Interviewer: The target is a putative bacterial enzyme, or possibly one domain of it: MNPNPRPRPFHQVDVFAGLAYRGNPLAVVLDAQGLDAATMQHFANWTNLSETTFLLPPRDPRADYRVRIFTGSEEFPFAGHPTLGSAHTWLESGGVPKSDGCVVQECAAGLVRIKRDGGRLALPRRP

The starting minibinder is: EKNYIYFIEDKDGNLLFIHVIKDKKYYKVKIYSFKNEKLRVKVDKKGRLLIYDKDGKLKYIIDKDGKVEIID

A model of the two together, with the target as the first chain:
Amino acid sequence: MNPNPRPRPFHQVDVFAGLAYRGNPLAVVLDAQGLDAATMQHFANWTNLSETTFLLPPRDPRADYRVRIFTGSEEFPFAGHPTLGSAHTWLESGGVPKSDGCVVQECAAGLVRIKRDGGRLALPRRP
Amino acid sequence: EKNYIYFIEDKDGNLLFIHVIKDKKYYKVKIYSFKNEKLRVKVDKKGRLLIYDKDGKLKYIIDKDGKVEIID
Repeated sequence: MNPNPRPRPFHQVDVFAGLAYRGNPLAVVLDAQGLDAATMQHFANWTNLSETTFLLPPRDPRADYRVRIFTGSEEFPFAGHPTLGSAHTWLESGGVPKSDGCVVQECAAGLVRIKRDGGRLALPRRP
Repeated sequence: EKNYIYFIEDKDGNLLFIHVIKDKKYYKVKIYSFKNEKLRVKVDKKGRLLIYDKDGKLKYIIDKDGKVEIID
């Protein structure tokens, strides 16, 4: 179905910036409800960045948001850099996590817990 | 400064991306047309974005609240 045209907050973020050369920038569309996969893929191609992510309302009530992750040519079920960049962008834009210690992302690979520690974000390693 | 993206589908199913950066005094607008249509943007005194084709025909209006009207 055709998306309802409305303004959607959009950010380009450099998840690993801090050196003389640039990190691996990420484009984030914070409100992607109503967009179909073909539109998301075409937009990701147009950005000409390594990845573009699209944030959506979660289907699972345990998640803070759902994300879809695209390169210029295909969708991935999960990728670490886009996960960290999306969580950062969501928080900086006023997202309020359901749990104090983490952000919970829903993606095609399932629920991903993103640990929050002193304002830093990390993917947990298996114990 | 605010950063928005619009995804618009015309009556024939062709996609249009409109990237808007809103500054205190003016707008920066980038447009991508899947059918390679050259589009021009003007801002009126009410703060609306008026989007014209190369022949000067009005195609889209984005009002100050972000609501889109498709003229074509």

Designer: All structures and changes in binding here are computed, not measured.

Interviewer: What does the binder mutation Y32→K do?

Designer: It scores far below the starting design. Y32, on the binder's third strand, rests against target W46, and with lysine no reliable complex emerges. Losing that aromatic contact may be costly in this particular sequence.

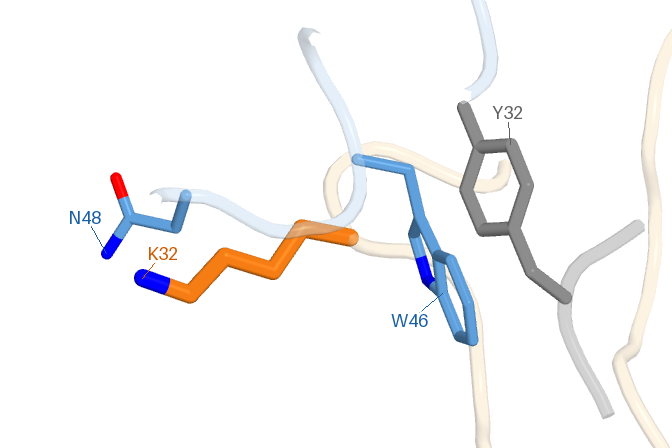
Y32→K overlaid on the starting pose near target W46 and N48, with the old side chain gray, the new one orange and target residues blue. The close-ups each come from a single predicted structure, whose polar contacts are dashed; the text goes by what most predictions agree on, which may be fewer bonds.

Interviewer: And I5→Q?

Designer: It is predicted to weaken binding greatly, leaving no dependable pose. I5, on the first strand, makes backbone hydrogen bonding with target R8 and nestles against R8, F10, V29 and F43. A polar amide probably suits that largely hydrophobic patch poorly.

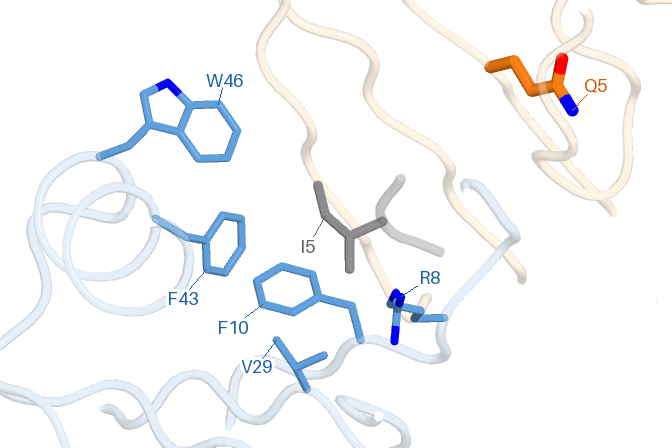
I5→Q overlaid on the starting pose near target R8, F10, V29, F43 and W46.

Interviewer: How does F17→W fare?

Designer: It underperforms in silico. From the second strand, either ring meets H42, F43 and W46 on a target helix. The partners are unchanged, so I can only suspect that the larger indole fits less comfortably.

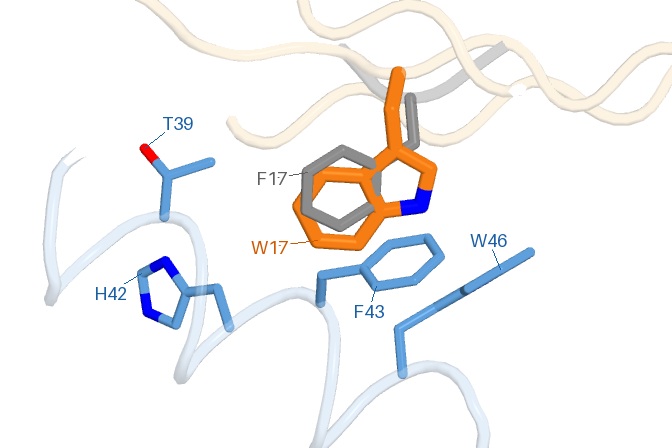
F17→W with target T39, H42, F43 and W46.

Interviewer: What about L15→F, on that same strand?

Designer: It scores below the start. Leucine only grazes target T39, while phenylalanine sits firmly against it, so added contact brings no predicted benefit here.

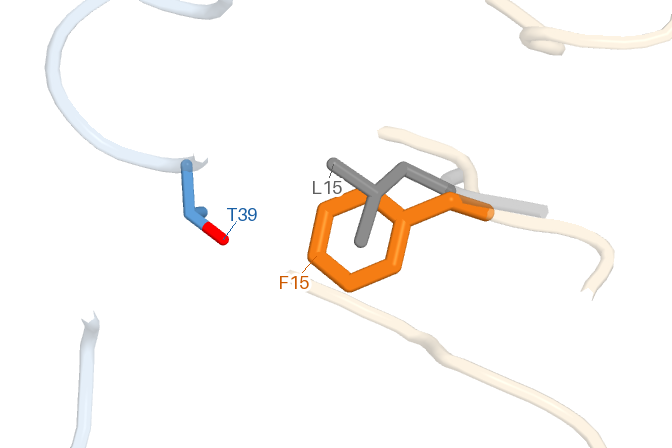
L15→F beside target T39.

Interviewer: What happens with Y4→L/F7→I?

Designer: The pair underperforms badly in silico. Both positions are on the first strand, where Y4 lies against target P7 and P9, and F7 against R8, L35, T39 and F43. The variant has no convincing pose. Smaller aliphatic side chains may cover those surfaces poorly, but I cannot separate the mutations.

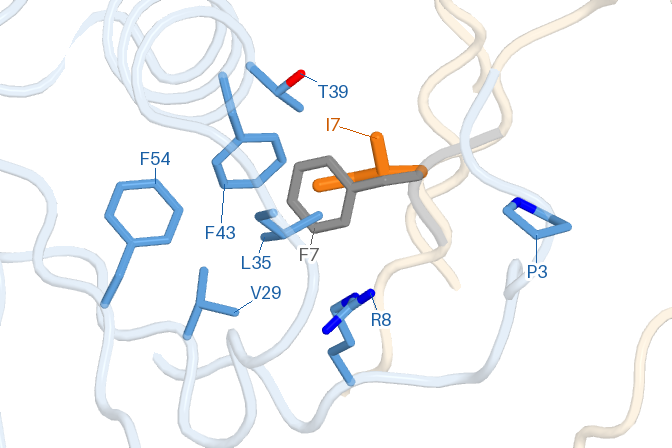
F7→I with target P3, R8, V29, L35, T39, F43 and F54.

Interviewer: And H19→N/F34→L?

Designer: This design is predicted to strengthen binding and becomes the current lead. Position 19, on the second strand, still touches target F10, and position 34, in a loop, still touches target H42. The smaller side chains may settle more easily, though these contacts neither explain the gain nor show which mutation supplies it.

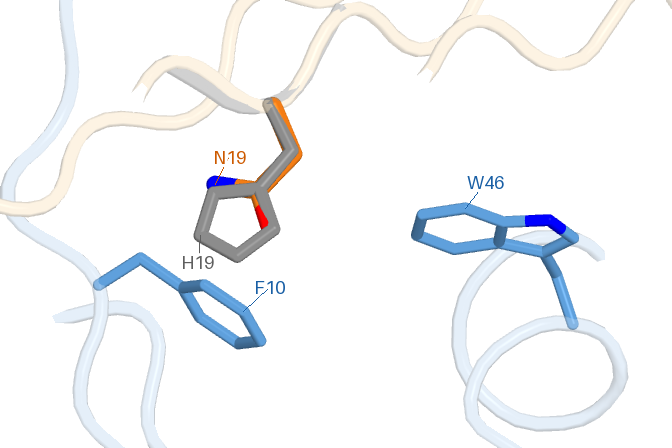
H19→N with target F10 and W46.

Interviewer: With those carried forward, what does Y60→F do?

Designer: It scores level with the current lead and is not kept. Neither ring at this sixth-strand position contacts the target consistently. Binder L15 loses its contact with target H42, at no apparent cost.

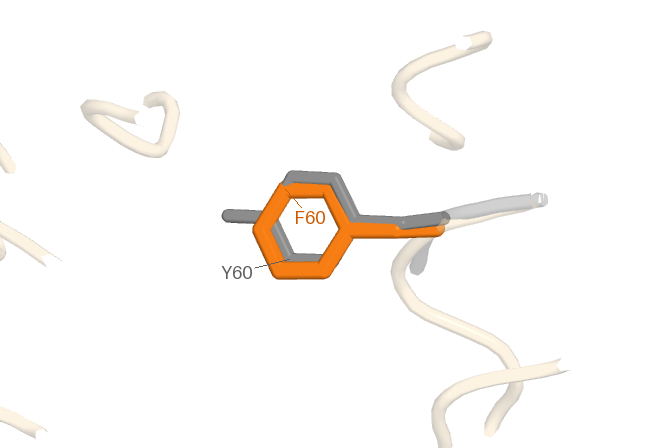
Y60→F, with no target residue close enough to draw.

Interviewer: How about N3→V?

Designer: That is predicted to weaken binding. Valine keeps the first strand's backbone pairing with target F10 and still leans on it, but loses asparagine's additional hydrogen bond to the F10 backbone. Its nonpolar side chain cannot make that bond, a plausible reason for the decline. Binder K30 also loses touch with target W46.

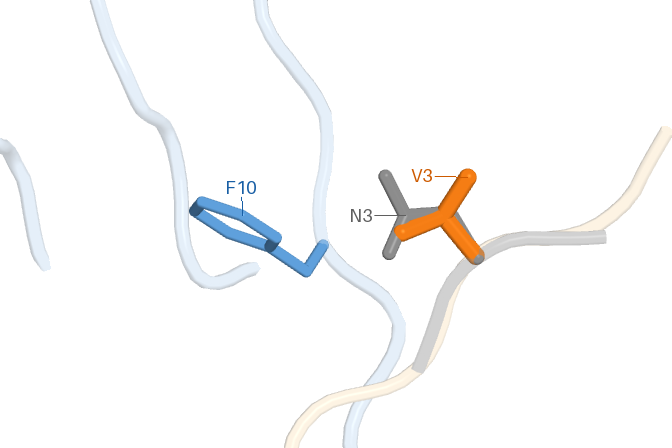
N3→V beside target F10.

Interviewer: And V68→R?

Designer: Predicted binding is essentially unchanged, so valine stays. Both side chains reach target P5 from the seventh strand, suggesting a spot that tolerates length and charge. The contact between binder N19 and target F10 disappears without an evident penalty.

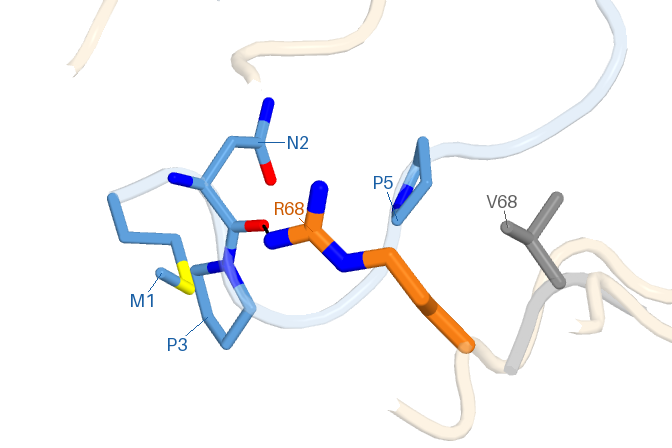
V68→R with target M1, N2, P3 and P5.

Interviewer: What comes of Y4→A/F7→W?

Designer: It scores far below the current lead, with no trustworthy complex. In the lead, Y4 covers target P7 and P9, while F7 sits among R8, L35, T39 and F43 and makes a backbone hydrogen bond to N2. Alanine may offer the prolines too little and tryptophan may crowd its site, but either could be responsible.

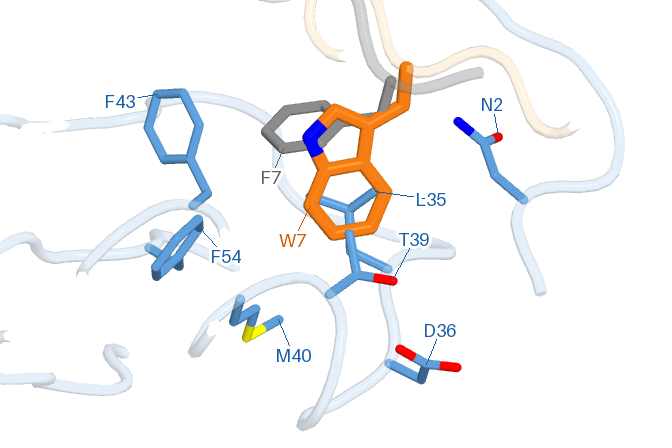
F7→W overlaid on the lead's pose near target N2, L35, D36, T39, M40, F43 and F54.

Interviewer: What about D55→N?

Designer: It performs about the same in silico and is set aside. This binder loop position has no persistent target contact with either residue, so its charge seems to matter little.

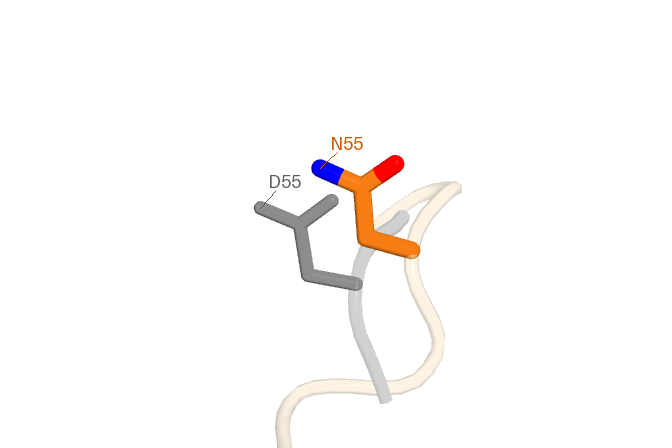
D55→N, with no target residue near enough to show.

Interviewer: How does F17→Y compare?

Designer: It underperforms the current lead in silico. Tyrosine stays against target H42, F43 and W46, and adds hydrogen bonds to H42 and the F43 backbone. However, binder L15 loses contact with target T39. Accommodating the hydroxyl may cost more in packing and lost hydration than the new bonds repay.

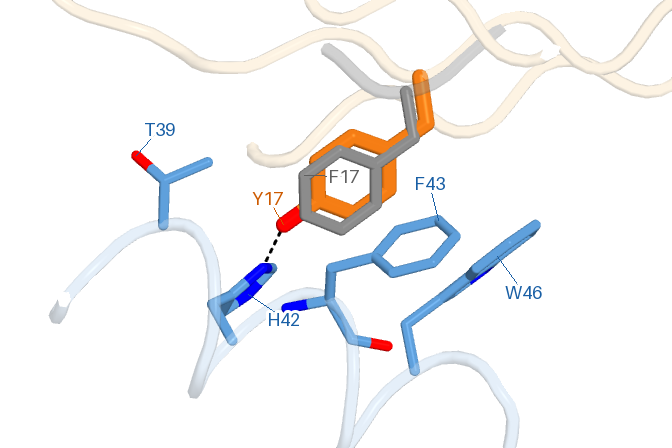
F17→Y with target T39, H42, F43 and W46.

Interviewer: And Y4→K/I70→V?

Designer: Together they are predicted to weaken binding. Lysine keeps tyrosine's contact with target P7 but loses P9. On the seventh strand, I70 rests on target P5, whereas valine merely brushes M1. Both reduce coverage of the target's prolines, so either could contribute.

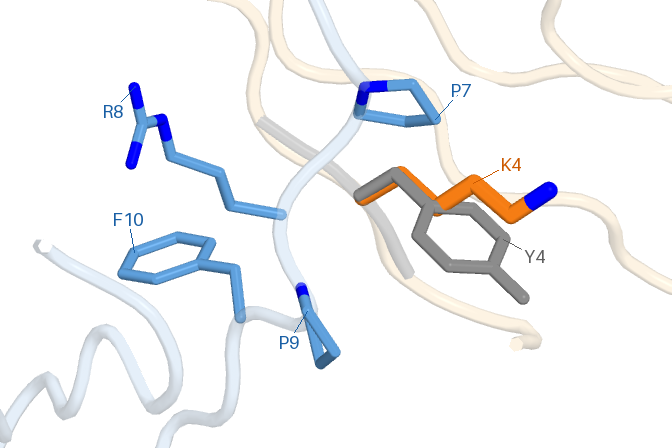
Y4→K with target P7, R8, P9 and F10.

Interviewer: What does L15→F do in the current lead?

Designer: It scores below the lead. Here leucine touches target T39 and H42, but phenylalanine keeps only T39, and binder K30 loses target W46. With the same result in both backgrounds, I infer that the rigid ring fits less well beside this helix.

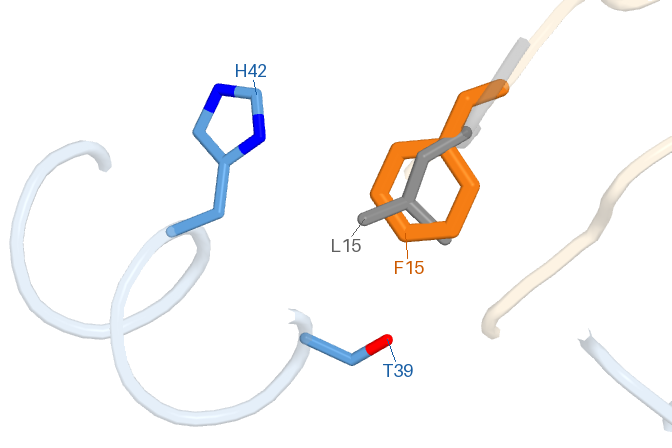
L15→F with target T39 and H42.

Interviewer: And F17→E?

Designer: It is predicted to weaken binding drastically, and no credible pose remains. Glutamate replaces the ring lying against target H42, F43 and W46 with a charged group that is probably expensive to bury there.

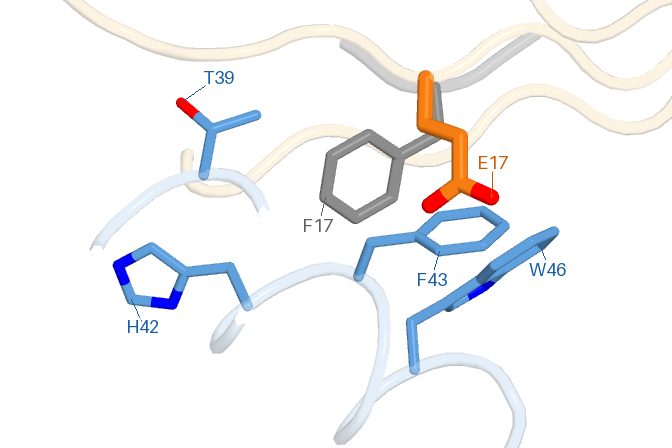
F17→E overlaid on the lead's pose near target T39, H42, F43 and W46.

Interviewer: What does Y32→K do in this background?

Designer: It outperforms the current lead in silico and takes its place. Like tyrosine, lysine lies against target W46, where its carbon chain and positive charge could both suit the indole ring. The same mutation scores far below the starting design when H19→N/F34→L is absent, so its effect depends on that background. The contacts do not reveal why.

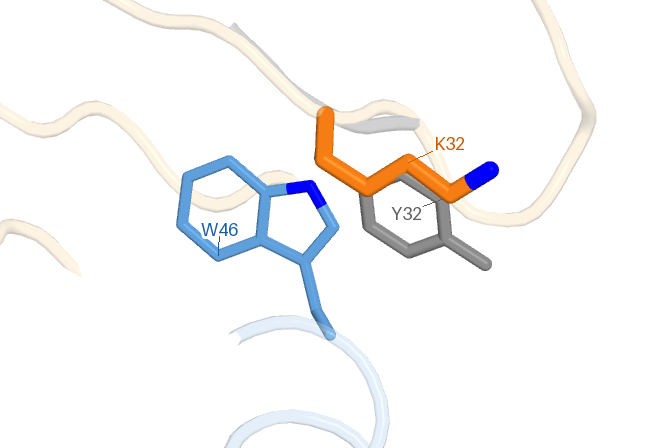
Y32→K beside target W46.

Interviewer: From there, how does K32→R fare?

Designer: It scores below the current lead. Arginine retains the charge and the contact with target W46, so positive charge alone seems insufficient. Its broad, flat tip may fit less well than lysine's small one.

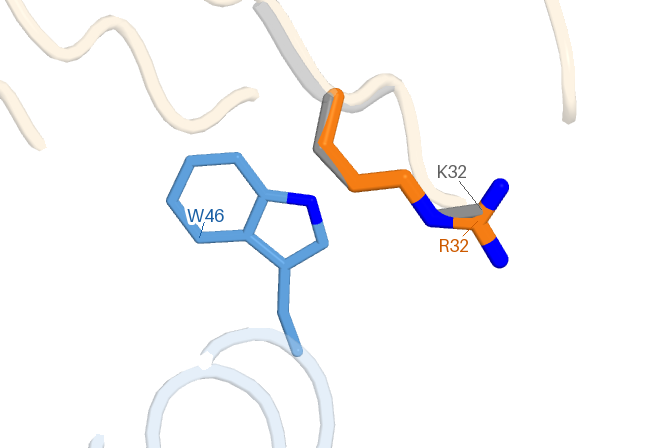
K32→R beside target W46.

Interviewer: And Y6→F/Y26→I?

Designer: That design underperforms by a wide margin in silico, with no reliable placement on the target. Y6, on the first strand, lies against target R6 and P7, while Y26, in a loop, has no lasting target contact. Losing the Y6 hydroxyl could matter, or Y26 could support the binder's fold; the pair leaves this unresolved.

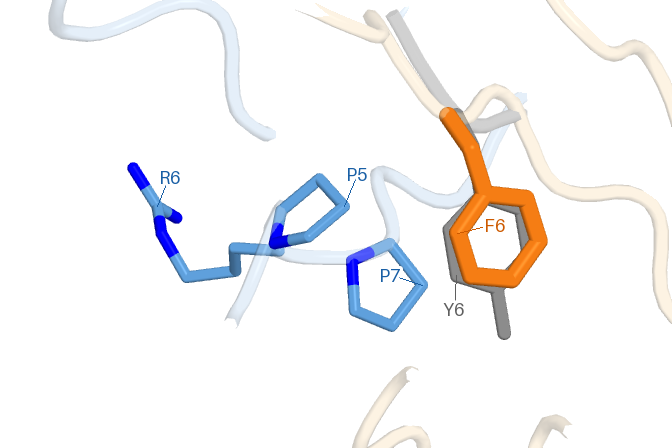
Y6→F with target P5, R6 and P7.

Interviewer: Which design is best overall?

Designer: The one carrying H19→N/Y32→K/F34→L, which scores far above the start and has a confidently predicted interface: EKNYIYFIEDKDGNLLFINVIKDKKYYKVKIKSLKNEKLRVKVDKKGRLLIYDKDGKLKYIIDKDGKVEIID

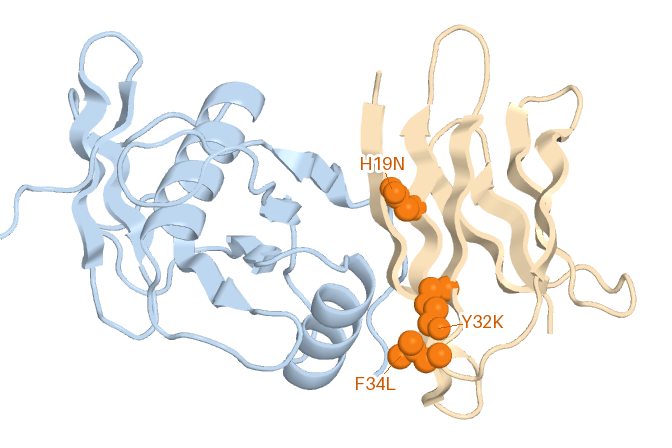
The final complex, with the target pale blue, the binder pale orange and side chains that differ from the start as orange spheres.

Interviewer: What does this target want from a binder?

Designer: The predictions favor a first strand that pairs with the target backbone at R8 and F10. Along that binder strand, they favor N3 for its extra hydrogen bond and hydrophobic I5 against target F10, V29 and F43. Binder Y4 and Y6 cover the target's proline-rich stretch, and F7 reaches target L35, T39 and F43. These aromatics look worth keeping, although they change only in paired mutations.

Against the target helix, the predictions favor binder F17 on H42, F43 and W46, with L15 beside T39 and H42. Binder K30 and K32 meet target W46, but lysine at 32 is favored only alongside N19 and L34, which touch target F10 and H42 respectively. Binder positions 55, 60 and 68 tolerate the substitutions tried.

The predictions argue against glutamine at binder position 5, valine at 3, a ring at 15, arginine at 32, and extra bulk, a hydroxyl or negative charge at 17. They appear to reward a close fit more than added contacts or hydrogen bonds.